# Mutating a nanobody against an HTH-like domain-containing protein

The target is an HTH-like domain-containing protein from Bacillota, possibly a single domain of it: MTEYQLAMILKDMYQKGEVCREQTTMIHLFGIKYSSSIRDYGLSIKKILEYAQLPESYKTEINKGMKLSKYVVAK

The starting binder is a 120-residue nanobody (VHH): QVQLQESGGGLVQAGGSLRLSCAASGSSSIPLVMGWYRQAPGKQRELVAHSASDGNTNYADSVKGRFTISRDNAKNTVYLQMNSLKPEDTAVYYCNALDYNDYTLGEQYWGQGTQVTVSS

Computed backbone of the complex, before any changes:
């Protein structure tokens, strides 16, 4: 998986979250689901956000989701 | 599952043009991302262009302004229009697709590749 491919997944999840006012929740869920892909391939969260056309400040929220992945799995 | 079939490669003189096509089959949904990679002899495979199902596109710096990616979601087909070709563009061009839905993390599929040779 590349930064661009993960970014398009993030963009899709974020847009679906906008319908329900759950945008930040979807960013956290993204971090949970894709933490291994990001770590194992050495991917840049900054580039992922850039490709997704999302603010760089969401890096913190992705990192929170990635930390949660140690303790939870997405259903 | 998903099968990718490239076409349109060949031999062309520098400054010429080629149009690559890649049709996806074996999936009931359109891939989230389709794109083109290339690999020259002795080099690593590199990104050329991506096209997302929502119309978003991305290009390698080396091809910006010369190459145009497009897709026809009704035919599950991606195209690469290559203009102002240079000898440096000589490579095997591979089609790639990311098949993603709410129930999976996403799976990548690759075509067998099509040779593009640009003579000086």
């Amino acid at each position: 998986m590349t930064e661009y491919q993960l970014a398009m997944i993030l963009k899709d999840m974020y847009q679906k979250g906008e319908v329900c006012r759950e945008q930040t929740t979807m960013i956290h869920l993204f971090g949970i689901k894709y933490s291994s892909s990001i770590r194992d391939y050495g991917l840049s969260i900054k580039k992922i956000l850039e490709y997704a056309q999302l603010p760089e400040s969401y890096k913190t929220e992705i990192n929170k989701g990635m930390k949660l992945s140690k303790y939870v799995v997405a259903k | 599952q998903v099968q990718l079939q490239e076409s349109g490669g060949g031999l062309v003189q520098a400054g010429g043009s080629l149009r690559l096509s890649c049709a996806a089959s074996g999936s009931s949904s359109i891939p989230l991302v389709m794109g083109w990679y290339r690999q020259a002899p002795g080099k690593q495979r590199e990104l050329v262009a991506h096209s997302a199902s929502d119309g978003n596109t991305n290009y390698a710096d080396s091809v910006k302004g010369r190459f145009t990616i497009s897709r026809d979601n009704a035919k599950n087909t991606v195209y690469l229009q290559m203009n102002s070709l240079k000898p440096e563009d000589t490579a095997v061009y591979y089609c790639n697709a990311l098949d993603y839905n709410d129930y999976t993390l996403g799976e990548q599929y690759w075509g067998q590749g099509t040779q593009v040779t640009v003579s000086s």

Residues are numbered sequentially along each chain, without an antibody numbering scheme. All structures and effects on binding here are computed estimates, not measurements.

The site is mostly helical. The binder's CDR1 and CDR2 cover target Tyr4, Met8 and Ile9, and binder Asp54 forms a salt bridge with target Lys11. CDR3 hydrogen-bonds to target Gln5, lies over Ile9 and extends to Lys16, Lys33 and Tyr34. Each candidate is made from, and compared with, the best design so far, called the baseline.

## Asn58→Met

The Asn58→Met variant is predicted to bind about as tightly as the baseline. In CDR2, Asn58 rests against target Tyr4. The longer methionine keeps that contact and reaches target Tyr51, while binder Asn56 shifts from target Met8 toward Tyr4. The extra reach brings no clear benefit, and the baseline stands.

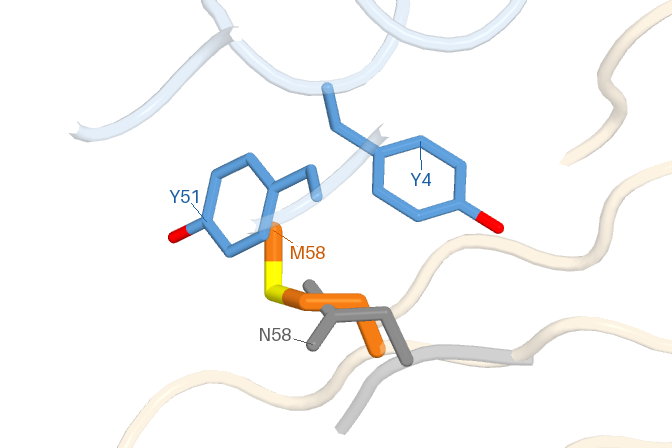
Binder Asn58→Met beside target Tyr4 and Tyr51, with the old side chain gray, the new one orange and target residues blue. Dashes in these pictures mark polar contacts in a single prediction; the discussion ignores those that don't recur across predictions.

## Gly106→Val

Relative to the baseline, Gly106→Val seems to disfavor the modelled complex. This CDR3 glycine only grazes target Met1, whereas valine leans on target Ile9. Binder Leu32 and Tyr100 gain contacts with target Asp12, but binder Leu98 leaves target Met1, and binder Asp102 moves away from both target Asp12 and its salt-bridge partner Lys16. The loop's rearrangement may cost more than it returns. Glycine stays.

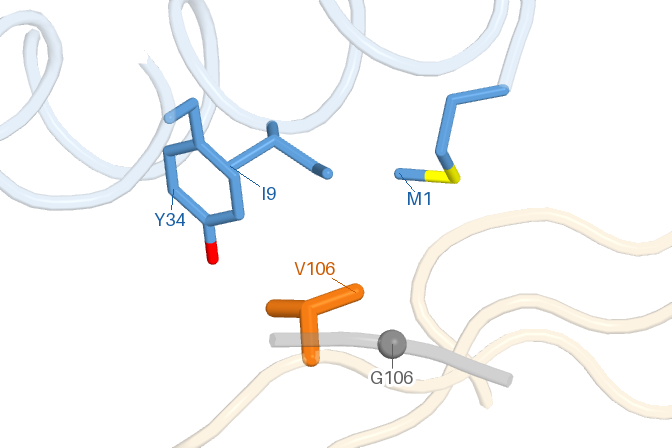
Binder Gly106→Val with target Met1, Ile9 and Tyr34.

## Asn58→Val

Under Asn58→Val, predicted affinity goes down. Valine still touches target Tyr4 but does not reach Tyr51. Binder Asn56 loses target Met8, as it does with methionine at 58, so that loss alone is an unlikely cause. A short, branched side chain may simply suit this aromatic surface poorly. The mutation is dropped.

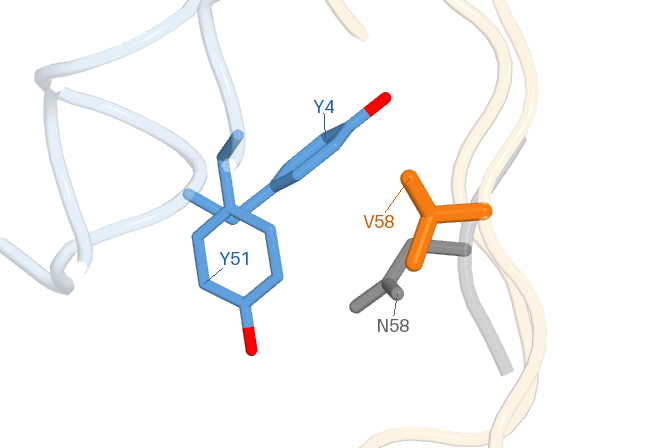
Binder Asn58→Val with target Tyr4 and Tyr51.

## Tyr100→Thr

The model suggests that Tyr100→Thr leaves affinity lower than before. Threonine keeps this CDR3 position's contact with target Ile9, but offers much less surface than an aromatic ring. Among other shifts, binder Asp102 loses its salt bridge to target Lys16, and binder Gln108 no longer packs against target Gln5. The ring may help hold the loop in place, and it is retained.

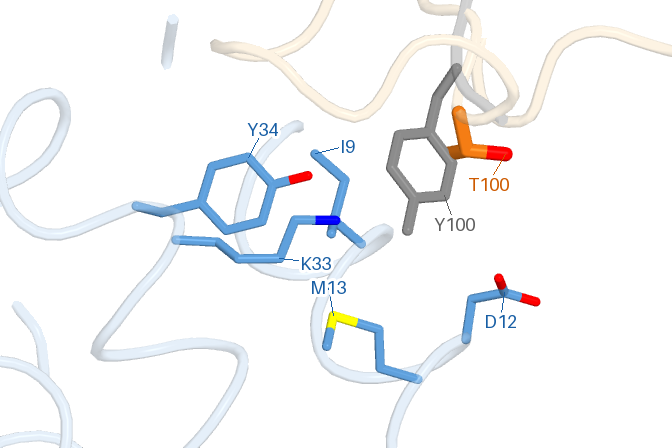
Binder Tyr100→Thr with target Ile9, Asp12, Met13, Lys33 and Tyr34.

## Tyr100→Asn

In this binder, Tyr100→Asn is expected to reduce binding. The small polar amide gives up target Ile9 and only brushes Asp12, and binder Leu105 slips off target Lys33. Together with threonine, this suggests that position 100 needs a large side chain to cover the helix. The baseline is unchanged.

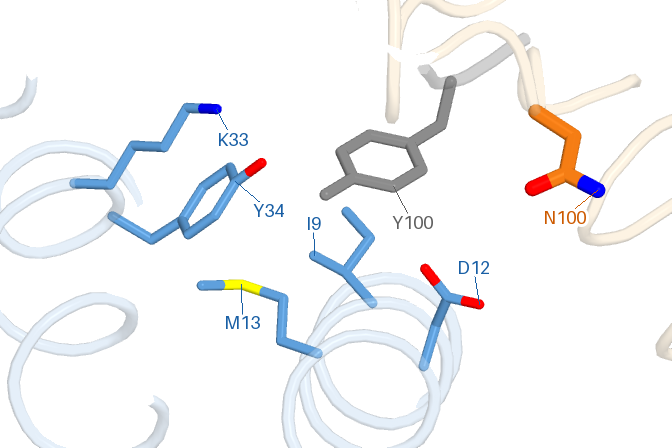
Binder Tyr100→Asn with target Ile9, Asp12, Met13, Lys33 and Tyr34.

## Asn56→Asp

The Asn56→Asp variant is predicted to bind more tightly than the baseline. In CDR2, Asn56 hydrogen-bonds to target Tyr4, including through the backbone, and lies against Met8. Aspartate preserves the hydrogen bonding and packs against Tyr4 instead. It is almost the same shape as asparagine, and its carboxylate is a stronger hydrogen-bond acceptor, which may explain the gain. This candidate becomes the baseline.

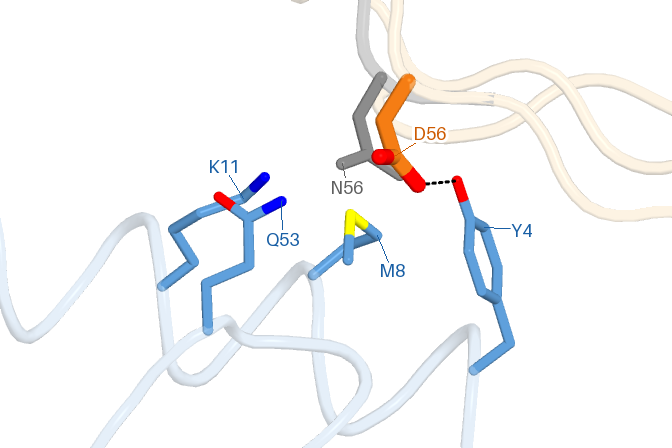
Binder Asn56→Asp with target Tyr4, Met8, Lys11 and Gln53.

## Asp56→Glu

Relative to the new baseline, Asp56→Glu seems to strongly disfavor the modelled complex. Glutamate, longer by one methylene, forms a salt bridge with target Lys11 and a hydrogen bond with Gln53, but abandons Tyr4. The charge is the same, so the fit of a short side chain against Tyr4 appears to matter more than a new ion pair. Asp56 is kept.

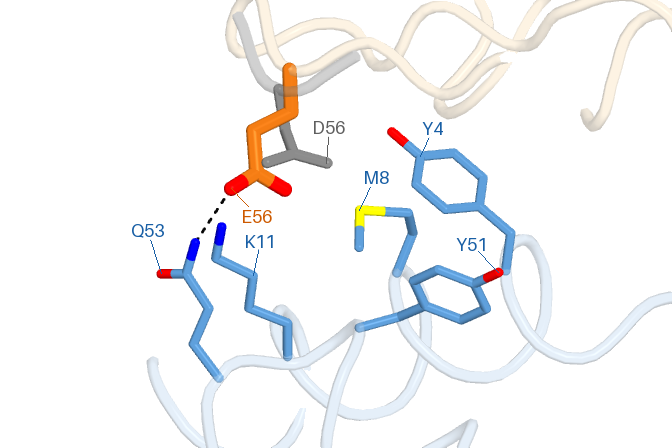
Binder Asp56→Glu with target Tyr4, Met8, Lys11, Tyr51 and Gln53.

## Thr104→Ile

Under Thr104→Ile, predicted affinity holds steady. This CDR3 threonine lies at the fringe of target Tyr34, and isoleucine makes no lasting contact with the target. Binder Tyr100 picks up target Asp12, without evident benefit. Added hydrophobic surface presumably does little where it has no partner, and threonine stays.

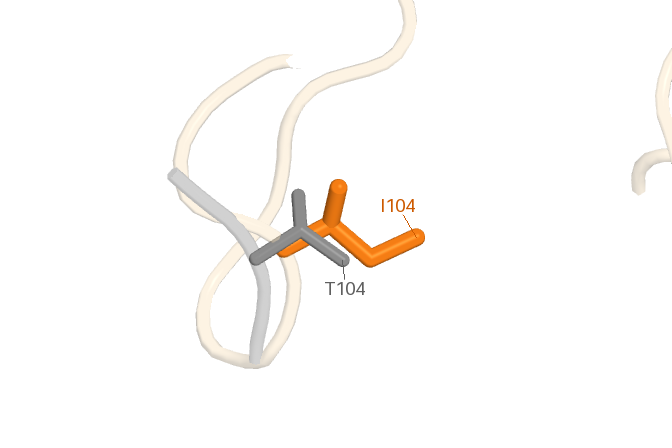
Binder Thr104→Ile, with no target residue close enough to be drawn.

## Gln108→Asn

The model suggests that Gln108→Asn leaves affinity where it was. Both amides hydrogen-bond from CDR3 to target Gln5, so the position appears to tolerate the shorter reach. The baseline keeps glutamine.

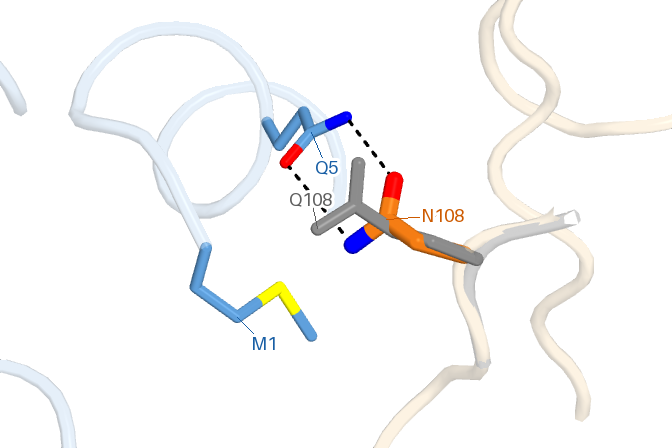
Binder Gln108→Asn with target Met1 and Gln5.

## Asn58→His and Leu98→Phe

In this binder, Asn58→His and Leu98→Phe together are expected to boost binding. Histidine extends the CDR2 contact from target Tyr4 to Tyr51, placing a ring against both tyrosines. In CDR3, phenylalanine covers target Met1, Gln5 and Ile9 as leucine does, but with a broader face. Binder Tyr100 now packs against target Asp12 and Met13 and hydrogen-bonds to Asp12, while binder Asp102 releases target Lys16. Fuller aromatic packing is a plausible cause, though the credit cannot be divided between the mutations. Both enter the baseline.

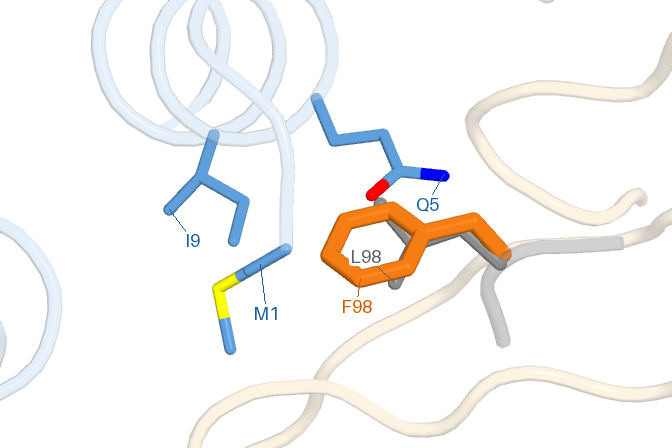
Binder Leu98→Phe with target Met1, Gln5 and Ile9.

## Leu105→Pro

The Leu105→Pro variant is predicted to bind less tightly than the baseline. This CDR3 leucine spans target Lys33 and Tyr34, with a backbone hydrogen bond to Tyr34. Proline keeps the Tyr34 interactions but loses Lys33, and binder Tyr100 withdraws from target Met13. Its compact, rigid ring probably covers less of the patch and may constrain the loop. Leucine stays.

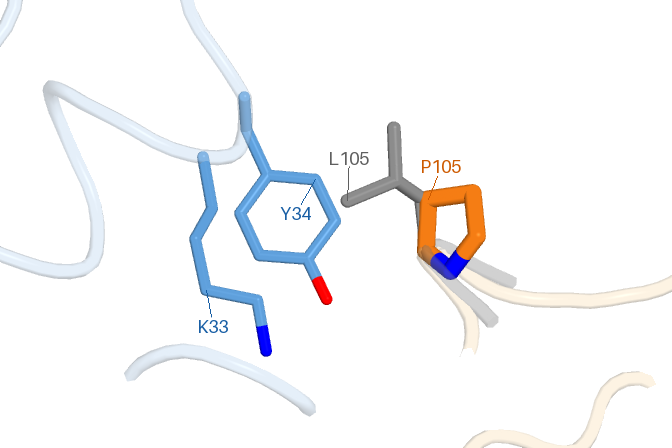
Binder Leu105→Pro with target Lys33 and Tyr34.

## Gly106→Ala

Relative to the baseline, Gly106→Ala seems to leave the modelled complex about as favorable. Like glycine, alanine only skims target Met1, so a methyl group is apparently too small to add useful packing. Binder Gln108 loses its hydrogen bond to target Gln5 at no clear cost. The mutation is not adopted.

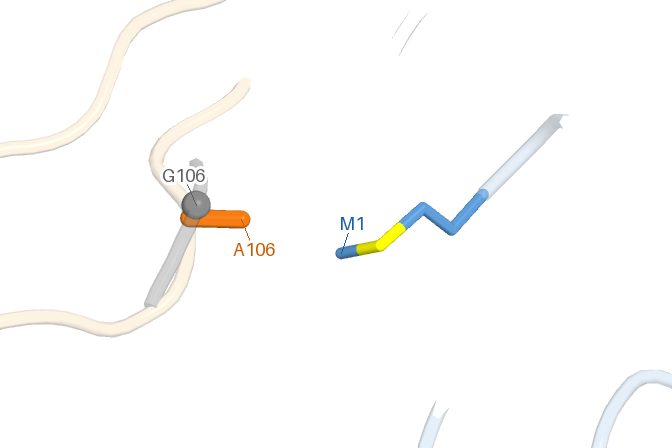
Binder Gly106→Ala with target Met1.

## Tyr100→Ser and Leu105→Phe

Under Tyr100→Ser with Leu105→Phe, predicted affinity falls sharply. Serine touches target Ile9 but loses tyrosine's packing on Asp12 and Met13 and its hydrogen bond to Asp12. Phenylalanine still lies against target Lys33 and Tyr34, but without the backbone hydrogen bond. The result agrees with the earlier small replacements at 100, although either mutation could contribute. Neither is kept.

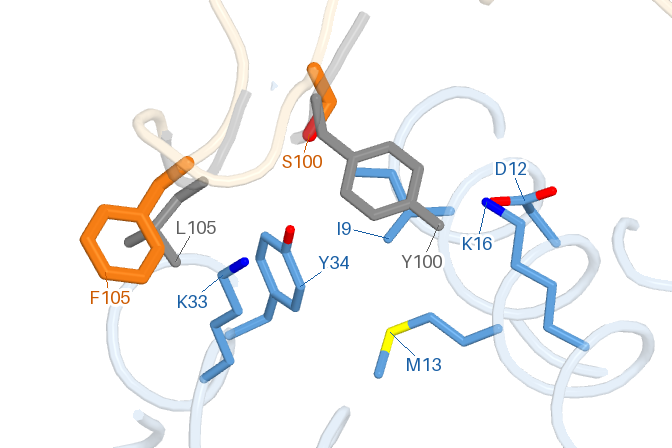
Binder Tyr100→Ser and Leu105→Phe with target Ile9, Asp12, Met13, Lys16, Lys33 and Tyr34.

## Gly106→Ile

The model suggests that Gly106→Ile leaves affinity higher than before. Where glycine scarcely meets target Met1, isoleucine packs against both Met1 and Tyr34. Binder Phe98 gives up Met1, but other contacts appear: framework Tyr37 hydrogen-bonds to target Gln5, binder His50 meets target Thr2, and binder Asp102 forms a salt bridge with target Lys33.

Isoleucine may be just long enough to span a gap that alanine cannot fill and that valine, settling on target Ile9, misses. Valine was tested on an earlier baseline, however, so the comparison is imperfect. Ile106 is carried forward.

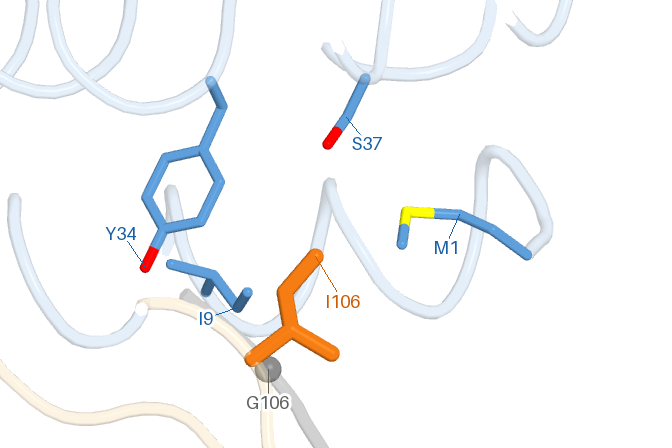
Binder Gly106→Ile with target Met1, Ile9, Tyr34 and Ser37.

## Phe98→Glu

In this binder, Phe98→Glu is expected to reduce binding greatly. Glutamate still contacts target Gln5 and Ile9, but puts a charge against a partly nonpolar surface, where shedding water is probably costly. Contacts also fail farther away: binder Leu32 loses target Asp12, binder Val33 loses target Tyr4, and binder His58 loses a hydrogen bond to target Tyr51. Phenylalanine stays.

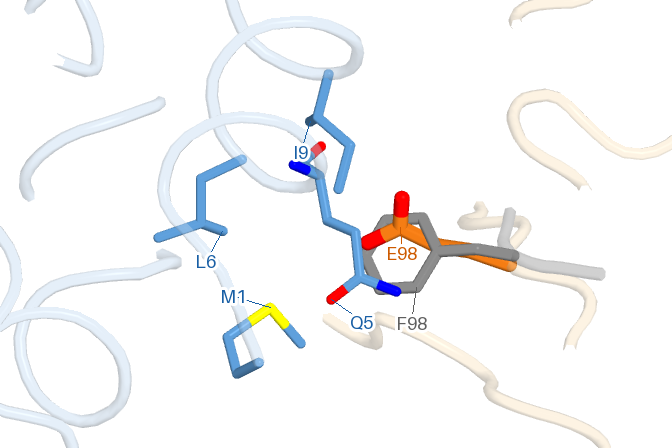
Binder Phe98→Glu with target Met1, Gln5, Leu6 and Ile9.

## Phe98→Val

The Phe98→Val variant is predicted to bind far less tightly than the baseline. Valine reaches target Gln5 but not Ile9, which binder Ile106 now touches. Binder His50 loses target Thr2, binder Asp102 loses its salt bridge to target Lys33, and binder Leu105 stops packing on target Tyr34. Valine is nonpolar, but probably too small to replace the ring. The baseline stands.

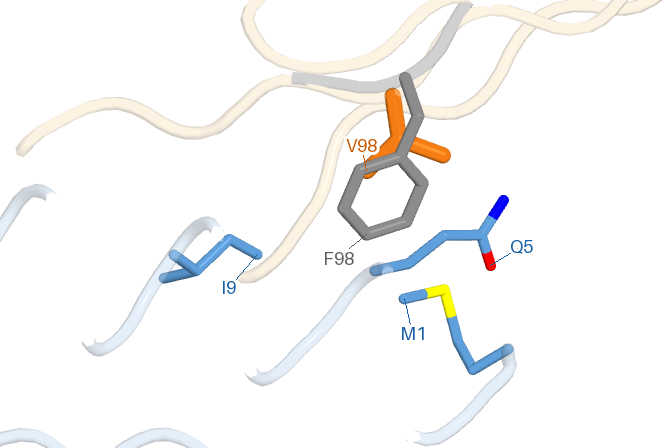
Binder Phe98→Val with target Met1, Gln5 and Ile9.

## Phe98→Ile

Relative to the baseline, Phe98→Ile seems to strongly disfavor the modelled complex. Isoleucine contacts target Gln5 and Ile9 just as phenylalanine does. Binder Asn101 gains a backbone hydrogen bond to target Lys33, while binder Asp102 loses its salt bridge there and binder Gln108 its hydrogen bond to target Gln5. These changes do not readily explain so large a drop, and the ring's size and flatness may be what matter. Phe98 is retained.

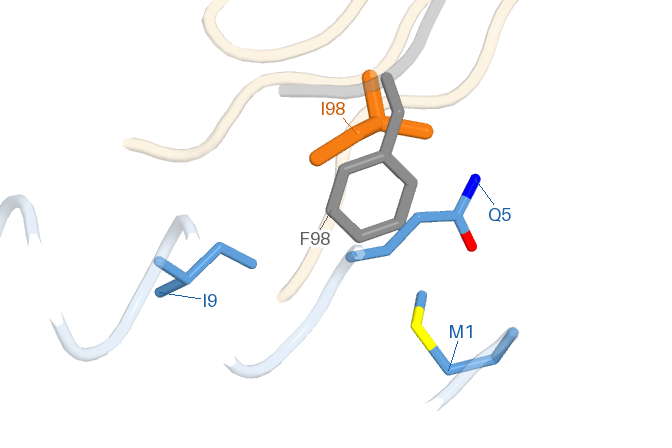
Binder Phe98→Ile with target Met1, Gln5 and Ile9.

## The final design

The best design carries Asn56→Asp, Asn58→His, Leu98→Phe and Gly106→Ile. It is predicted to bind far better than the starting nanobody, and its interface is modelled with confidence.

Its sequence is: QVQLQESGGGLVQAGGSLRLSCAASGSSSIPLVMGWYRQAPGKQRELVAHSASDGDTHYADSVKGRFTISRDNAKNTVYLQMNSLKPEDTAVYYCNAFDYNDYTLIEQYWGQGTQVTVSS

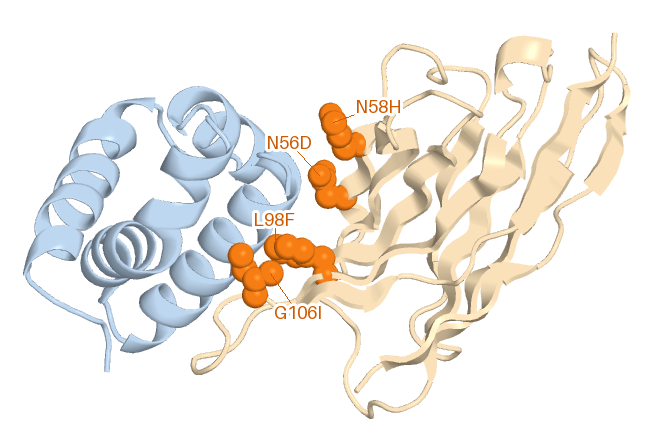
The whole final complex, with the target pale blue, the binder pale orange and side chains that differ from the start as orange spheres.

## What this target wants from a binder

The predictions favor close coverage of the helical face running from target Tyr4 to Met13. At target Tyr4, they prefer a short hydrogen-bonding side chain, aspartate, at binder position 56. Binder His58 lies against target Tyr4 and Tyr51, though its own contribution is not isolated. In CDR3 they favor aromatic rings: Phe98 over target Gln5 and Ile9, and Tyr100 over target Ile9, Asp12 and Met13.

Beside these, long aliphatic side chains fit well, with binder Leu105 on target Lys33 and Tyr34, and binder Ile106 on target Met1 and Tyr34. Binder Leu32, Val33, Tyr37, His50, Ala52, Asp54, Asn96 and Asp102 complete the interface but are untested. Positions 104 and 108 tolerate the replacements tried.

The predictions disfavor glutamate at binder position 56, valine at 58 or 106, proline at 105, small polar residues at 100, and glutamate, valine or isoleucine at 98. Across these candidates, a side chain's length and shape appear to count for more than simply adding a salt bridge or a hydrophobic contact.